# A minibinder against a MarR family regulator

A helical phenylalanine, with two arginines close by, marks this site on a MarR family transcriptional regulator from Eubacteriales.

Target: MQPCKPTPDEPLGRLFAHTSKLHRDLFRKLAHRNGLEHGQPIALAVIIANEGISQRQLSEKLFITPASTTALLQKLEKAGLIERMPDPNDQRAFCIYATEKGRMVDQQMKEGLKELEEACFHNFTEQELKEFRRLLLKLHDNLCNLNEQEWRGNT

Starting binder, with 69 residues in three helices: SEEERRARIAREFVRILRRLNELLEEKKGSPQAENIDSLVQYALDFADNDDESEMVNKLMESLVEELEQ

Predicted complex (target, then binder):
Amino acid sequence: MQPCKPTPDEPLGRLFAHTSKLHRDLFRKLAHRNGLEHGQPIALAVIIANEGISQRQLSEKLFITPASTTALLQKLEKAGLIERMPDPNDQRAFCIYATEKGRMVDQQMKEGLKELEEACFHNFTEQELKEFRRLLLKLHDNLCNLNEQEWRGNT
Amino acid sequence: SEEERRARIAREFVRILRRLNELLEEKKGSPQAENIDSLVQYALDFADNDDESEMVNKLMESLVEELEQ
């Protein structure tokens, strides 16, 4: 059995799907390497952009339940990435702050994303990158149009 | 039904993402756009099921509103 290598005759949609999965797997490896689990990169970035945000406001901004917010914060706090302080105006509420370690990890994630982009395209020429972008955007537009038209396939 | 929900989530995702990409390109290079670009990348990796996909749509739509202001 051939390993996960495509053939020259493989439908382009299948090749695209496989390539996209490989990219997503690398992103998740980057997050894991930085000590971040599912959902934590988003939560940490939002906290850094909104230091002092209440736990309720964070739940609202991330569009997740209060229980899910509590679980994320407990894990981030245990990892030393954030700290919680009682809200002086509402003792039942907490205000959320990133620690120095939390800000460092967020910066490392952002730098890692830039490095991943460079690594993904390290052997492309400038002309190849321009053409790839053009073709990828063309595909993207076609898929957007199909979804907006409520395309239903073979019915 | 679950199929109808999944189709709606997919249509909304594409609509919102297209608008978000237009706004990010218009504001390219600003600190606001750079921070939001990172959040979008994190959000695109976040969703593993339909509930999470729907939450990501809501998050991205709020980011669109932020960029339009």

All structures and binding effects here are computed predictions, not experimental results. Each step mutates the parent sequence, the best design so far, and only helpful steps carry forward. Mutated residues are always the binder's, and the partners they touch are the target's. Mutations come in groups, so individual effects are inferred.

## The central helix and its flanks

Step 1 changes arginine 11 to valine, leucine 39 to phenylalanine and glutamate 66 to tyrosine. Arg11 forms a salt bridge with Glu150, Leu39 grazes Ile42, Ala45 and Val46, and Glu66 grazes Lys61. The set is predicted to be very harmful. The binder cannot be placed reliably, leaving the cause open.

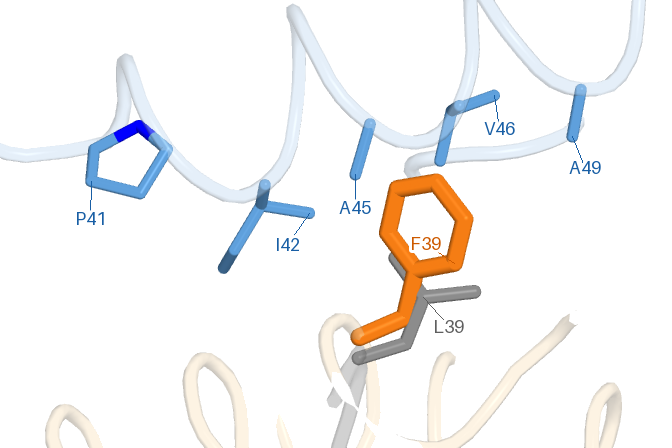
Leucine 39 to phenylalanine, overlaid on the parent's pose near target Ile42, Ala45 and Val46 (old side chain gray, new orange, target blue). Only one of the repeated predictions is pictured each time, with dashes for its possible hydrogen bonds; the text follows the consensus of the predictions, so the two can differ.

Step 2 changes serine 38 to tyrosine, tyrosine 42 to methionine and aspartate 45 to leucine. Ser38 grazes Lys110, Tyr42 covers a hydrophobic patch around Phe27, and Asp45 pairs with Arg24 and Arg28. Predicted to be very helpful, these mutations enter the parent sequence. Tyr38 hydrogen-bonds to the side chain and backbone of Asp106 and lies against Lys110 and Leu113. Met42 holds Phe27, Pro41 and Ile42, while Leu45 meets His23 and Phe27 and keeps a backbone bond to Arg24. The new bonds and nonpolar packing probably outweigh the lost salt bridges.

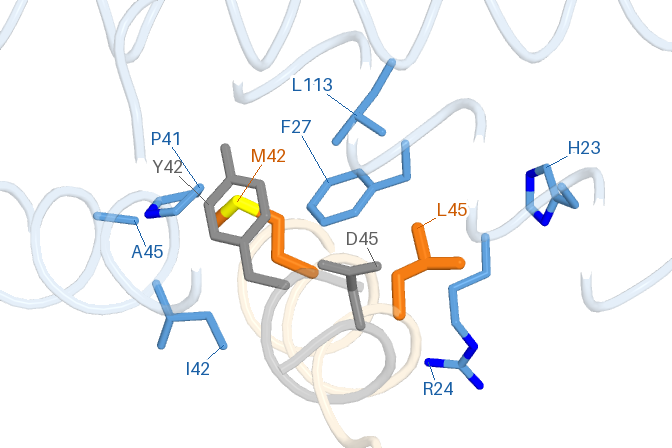
Tyrosine 42 to methionine and aspartate 45 to leucine, near target His23, Phe27 and Ile42.

Step 3 changes leucine 39 to phenylalanine, leucine 44 to aspartate and leucine 45 to tyrosine. Leu39 touches Ala45 and Val46, Leu44 grazes Arg24, and Leu45 meets His23 and Phe27. This is predicted to be very harmful. No dependable pose emerges, perhaps because the rings crowd the interface.

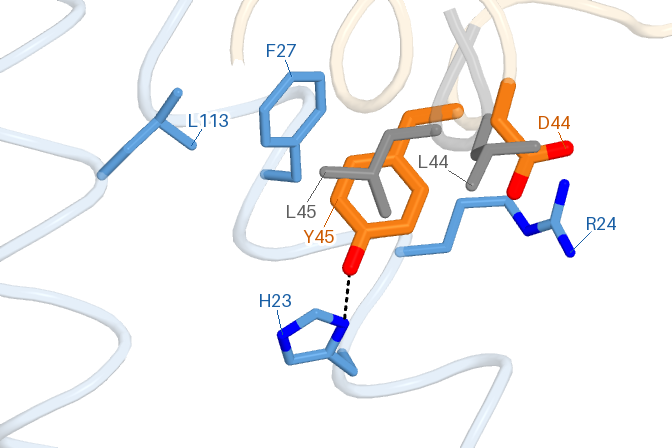
Leucine 45 to tyrosine and leucine 44 to aspartate, near target Arg24 and Phe27.

Step 4 changes alanine 10 to lysine, leucine 39 to phenylalanine and alanine 43 to methionine. The alanines graze Asn147 and Ile42 respectively, and Leu39 touches Ala45 and Val46. The predicted effect is harmful. Met43 reaches Ile42, but Phe39 trades Val46 for Ala49, possibly fitting less well.

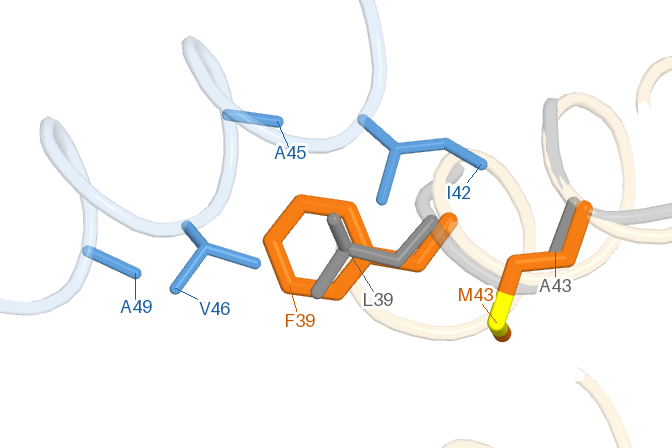
Leucine 39 to phenylalanine and alanine 43 to methionine, near target Ile42, Ala45 and Ala49.

Step 5 changes leucine 45 to valine beside His23 and Phe27, plus glutamate 54 to proline and lysine 58 to arginine, both on Phe63. Together they are predicted to be very harmful. Val45 keeps only Phe27, and binder Met42 loses Phe27 and Ile42. Valine and proline both suit helices poorly, which may contribute.

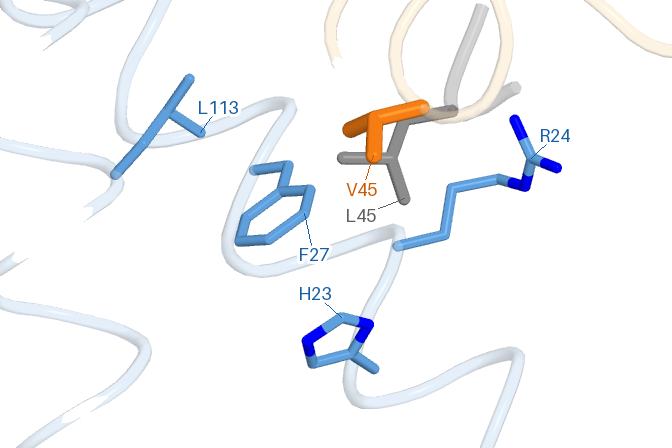
Leucine 45 to valine, near target His23, Arg24 and Phe27.

## The Asp106 to Leu113 face

Step 6 changes arginine 11 to leucine, tyrosine 38 to methionine, leucine 45 to glutamine and phenylalanine 46 to tyrosine. Their respective partners include Glu150, Asp106, Phe27 and His38. The combination is predicted to be very harmful. Tyr46 preserves its contacts, so the lost bonds to Glu150, Asp106 and Arg24 are likelier causes.

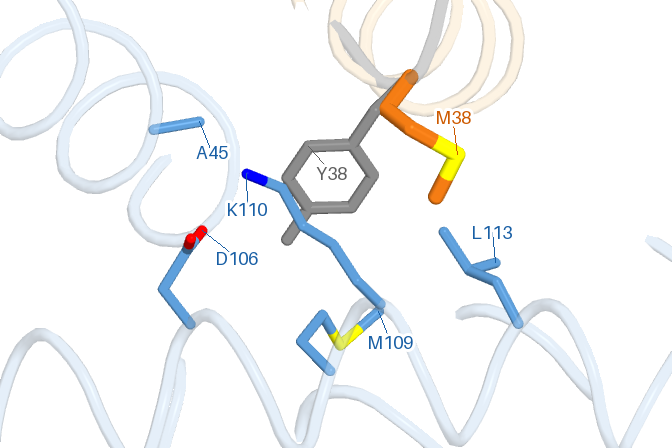
Tyrosine 38 to methionine, near target Asp106, Lys110 and Leu113.

Step 7 changes tyrosine 38 to serine, leucine 45 to alanine and serine 53 to glutamine. Tyr38 bonds to Asp106, Leu45 rests on Phe27, and Ser53 has no stable partner. The predicted result is very harmful. Ser38 retains only Lys110 and binder Ala45 only Phe27, suggesting both are too short.

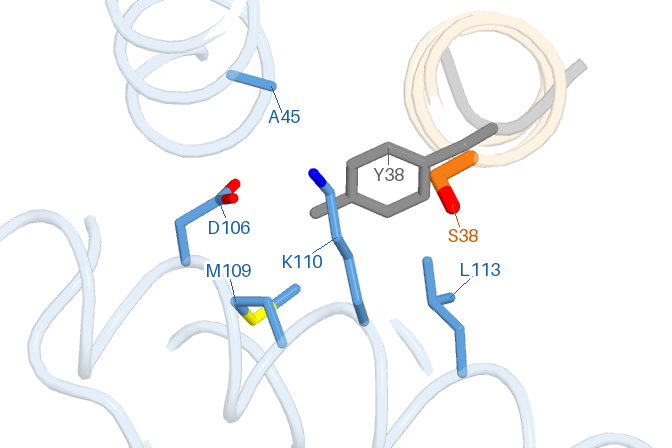
Tyrosine 38 to serine, near target Asp106 and Lys110.

## The His38 loop and nearby arginines

Step 8 changes leucine 39 to isoleucine, phenylalanine 46 to glutamate, aspartate 48 to glutamate and leucine 59 to methionine. Leu39 touches Ala45 and Val46, Phe46 covers His38, Gly39 and Ile42, Asp48 pairs with Arg28, and Leu59 makes only glancing contacts. The set is predicted to be helpful and carries forward. Glu46 hydrogen-bonds to the Gly39 backbone, Glu48 adds His38, Met59 reaches Ile42, Leu62 and Phe63, and Ile39 keeps Ala45. A carboxylate may suit the loop's exposed backbone, while flexible methionine may fill a gap.

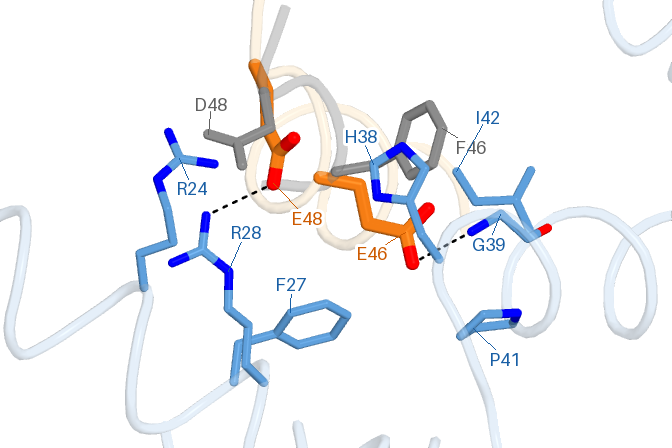
Phenylalanine 46 to glutamate and aspartate 48 to glutamate, near target Arg28, His38 and Gly39.

Step 9 changes glutamate 34 to isoleucine, leucine 45 to glutamine and glutamate 46 to proline. Glu34 lacks a lasting contact, while the others touch Phe27 and bond to Arg24 and Gly39 respectively. This is predicted to be very harmful. Placement becomes uncertain, possibly because proline distorts the helix end.

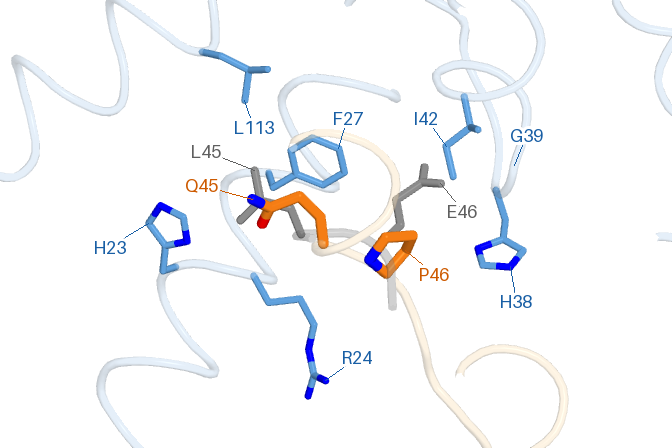
Glutamate 46 to proline and leucine 45 to glutamine, near target Phe27 and Gly39.

Step 10 changes arginine 6 to glutamine, isoleucine 39 to leucine and glutamate 48 to glutamine. Arg6 grazes Asn147, Ile39 touches Ala45, and Glu48 pairs with Arg28. The mutations are predicted to be harmful. Leu39 keeps Ala45, but neutral Gln48 loses the salt bridge, a plausible cause.

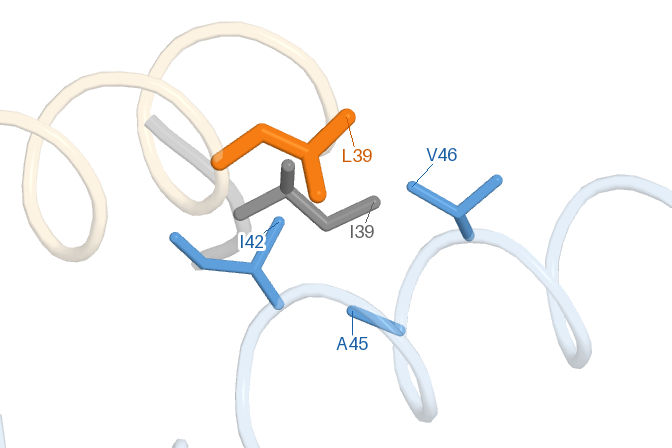
Isoleucine 39 to leucine, near target Ile42, Ala45 and Val46.

## Around Phe27

Step 11 changes arginine 11 to lysine, leucine 45 to lysine, glutamate 52 to leucine and glutamate 66 to alanine. In order, the originals graze Glu148, touch Phe27, bond to His38 and pair with Lys61. The predicted effect is very harmful, with no reliable pose. The target's arginines may repel Lys45.

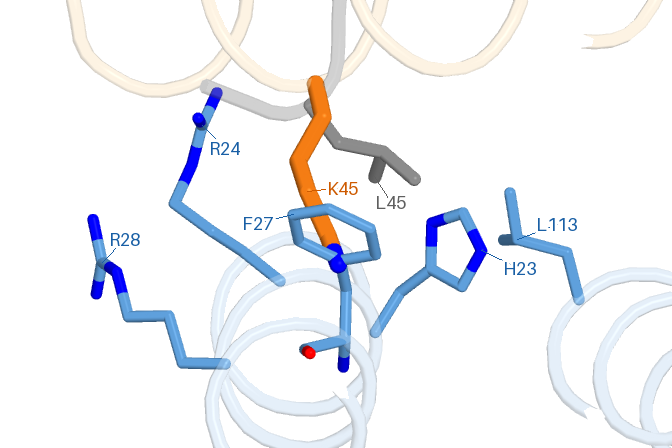
Leucine 45 to lysine, overlaid on the parent's pose near target Arg24, Phe27 and Arg28.

Step 12 changes tyrosine 38 to threonine, methionine 42 to phenylalanine and leucine 45 to asparagine. Tyr38 bonds to Asp106, and the others share Phe27. This is predicted to be harmful. Phe42 packs more widely and Asn45 bonds to His23, apparently without making up for the lost Asp106 and Arg24 bonds.

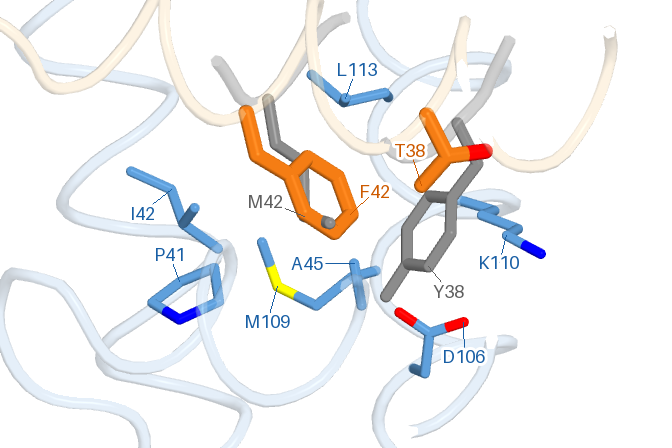
Methionine 42 to phenylalanine and tyrosine 38 to threonine, near target Asp106, Met109 and Leu113.

Step 13 changes glutamate 3 to arginine, isoleucine 39 to threonine, leucine 45 to aspartate and methionine 55 to valine. Glu3 grazes Glu150 and Trp151, and the others touch Ala45, Phe27 and Phe63 respectively. The group is predicted to be very harmful. Arg3 pairs with Glu150, but looser packing at Thr39 and Asp45's missing Arg24 bond probably cost more.

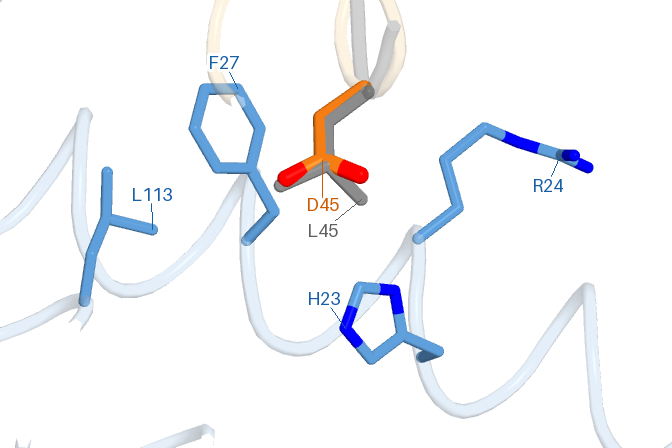
Leucine 45 to aspartate, near target Arg24 and Phe27.

Step 14 changes alanine 7 to proline, tyrosine 38 to serine and leucine 45 to isoleucine. Ala7 has no stable partner, Tyr38 bonds to Asp106, and Leu45 meets Arg24 and Phe27. The predicted outcome is harmful. Ile45 keeps both partners, pointing to Ser38's lost contacts or to proline straining its helix.

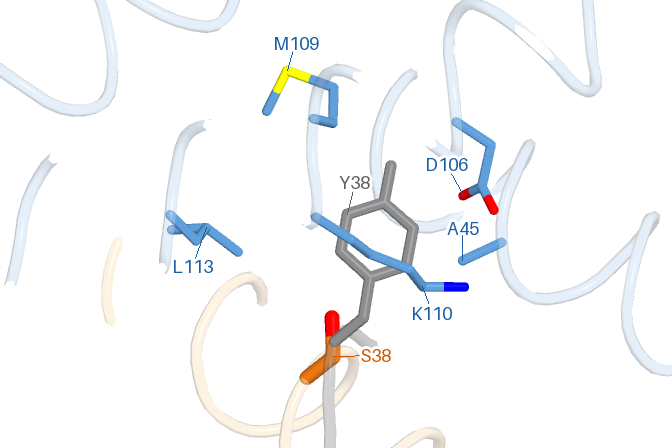
Tyrosine 38 to serine, near target Asp106, Lys110 and Leu113.

Step 15 changes alanine 7 to tyrosine, phenylalanine 13 to glutamine, methionine 42 to isoleucine and leucine 45 to tryptophan. Ala7 is unengaged, Phe13 touches His140, and the others share Phe27. These are predicted to be harmful. Tyr7 bonds to the Trp151 backbone, Gln13 releases His140, and Trp45 takes over Leu113 from binder position 42. These contacts do not clearly explain the result.

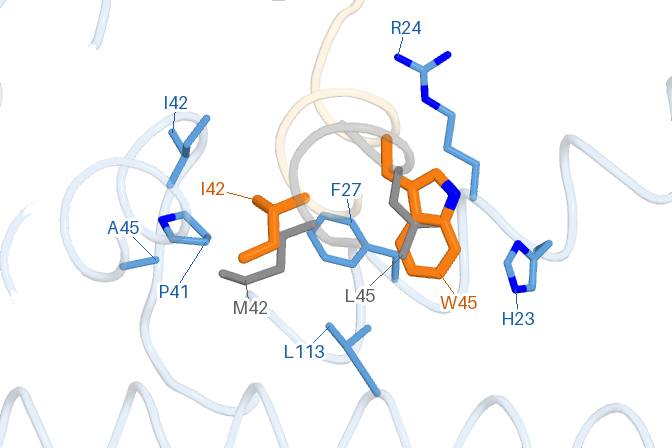
Methionine 42 to isoleucine and leucine 45 to tryptophan, near target Phe27 and Leu113.

## The Phe63 loop and the binder's turn

Step 16 changes glutamate 46 to glutamine, alanine 47 to aspartate and serine 62 to phenylalanine. The originals bond to Gly39, bond to Arg24 and touch Phe63, respectively. The set is predicted to be very harmful. Those contacts all survive and Phe62 adds Lys61, so the decline is unexplained.

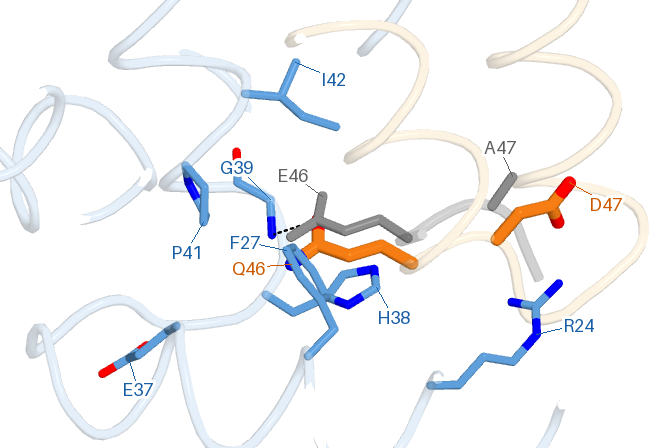
Glutamate 46 to glutamine and alanine 47 to aspartate, near target Arg24, Glu37 and Gly39.

Step 17 changes phenylalanine 13 to glutamine, glutamate 48 to aspartate and methionine 55 to glutamine. Phe13 touches His140, Glu48 meets Arg28 and His38, and Met55 rests on Phe63. This is predicted to be helpful and becomes the parent sequence. Asp48 bridges both Arg24 and Arg28, while Gln55 bonds to the Leu62 backbone and lies against Phe63 and Ile64. These polar gains probably outweigh losing His140.

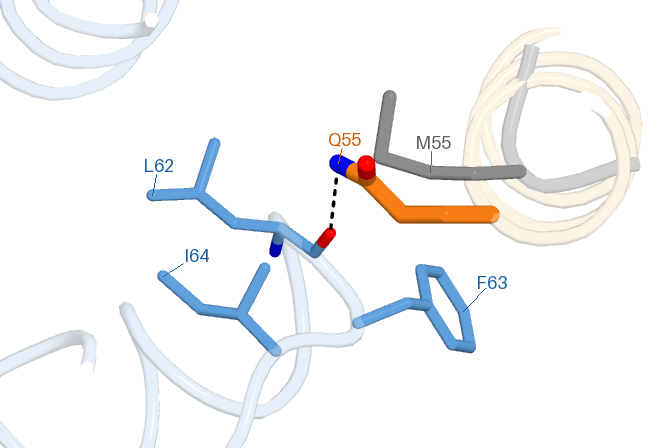
Methionine 55 to glutamine, near target Leu62, Phe63 and Ile64.

## Between target Ile42 and Leu113

Step 18 changes arginine 11 to glutamate, tyrosine 38 to leucine, isoleucine 39 to leucine and aspartate 48 to glutamate. Their respective partners include Glu148, Asp106, Ala45 and both arginines. The predicted effect is very harmful. Glu11 faces the like-charged Glu148, Leu38 cannot bond to Asp106, Glu48 misses Arg24, and binder Met42 loses much of its packing. Any of these could contribute.

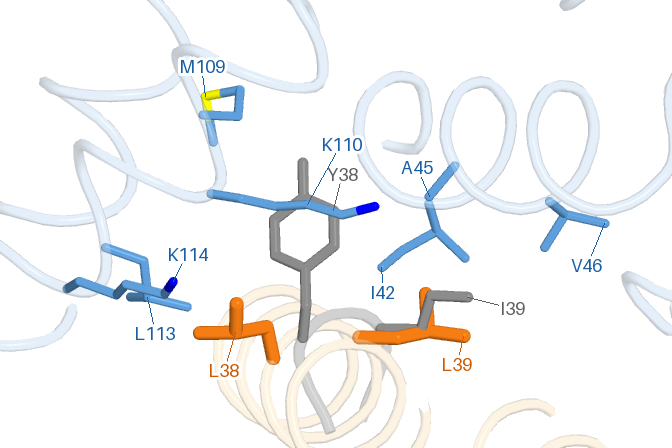
Tyrosine 38 to leucine and isoleucine 39 to leucine, near target Ile42, Lys110 and Leu113.

Step 19 changes tyrosine 38 to tryptophan, alanine 43 to serine and alanine 47 to tryptophan. Tyr38 bonds to Asp106, Ala43 grazes Ile42, and Ala47's backbone bonds to Arg24. Together they are predicted to be very harmful. Trp38 bonds to Asp106's side chain but not its backbone, Trp47 trades Arg24 for Ile42, and binder Gln55 loses its packing. The bulky rings may shift the binder.

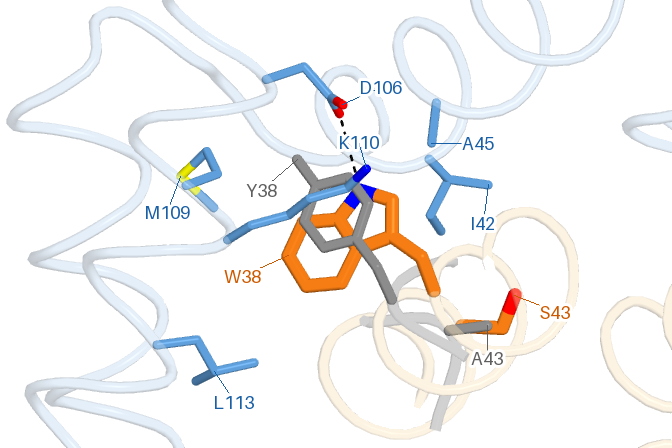
Tyrosine 38 to tryptophan and alanine 43 to serine, near target Ile42 and Asp106.

## The whole interface

The best design combines steps 2, 8 and 17 and is predicted to be far better than the start.

Final binder: SEEERRARIAREQVRILRRLNELLEEKKGSPQAENIDYIVQMALLEADNDDESEQVNKMMESLVEELEQ

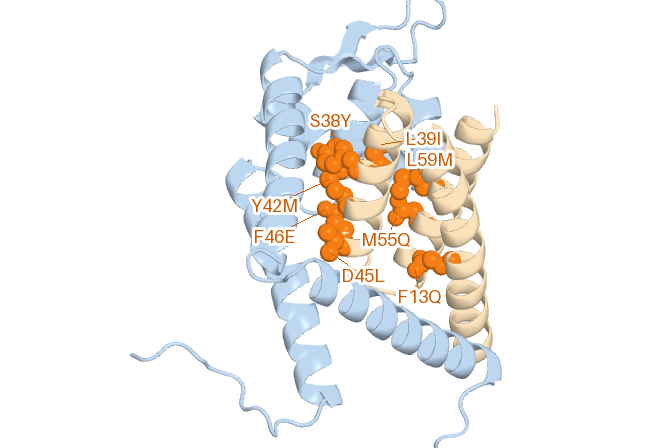
The final complex, with the target pale blue, the binder pale orange and side chains that differ from the start as orange spheres.

The predictions favor a central binder helix with tyrosine at 38, whose ring lies along target Met109, Lys110 and Leu113 while its hydroxyl reaches Asp106. Medium-sized nonpolar side chains (Ile39, Met42 and Leu45) cover the patch from target Ala45 to Phe27. Around this core they favor polar partners: Glu46 for the Gly39 backbone, Asp48 for Arg24 and Arg28, and Gln55 for the Leu62 backbone, with nonpolar Met59 against Phe63.

They disfavor replacing binder Tyr38 or Leu45, adding large rings at 39 or 47, putting proline in helices, removing the charge at 48 and placing an acid opposite target Glu148. Each preference is inferred from grouped mutations, none tested alone.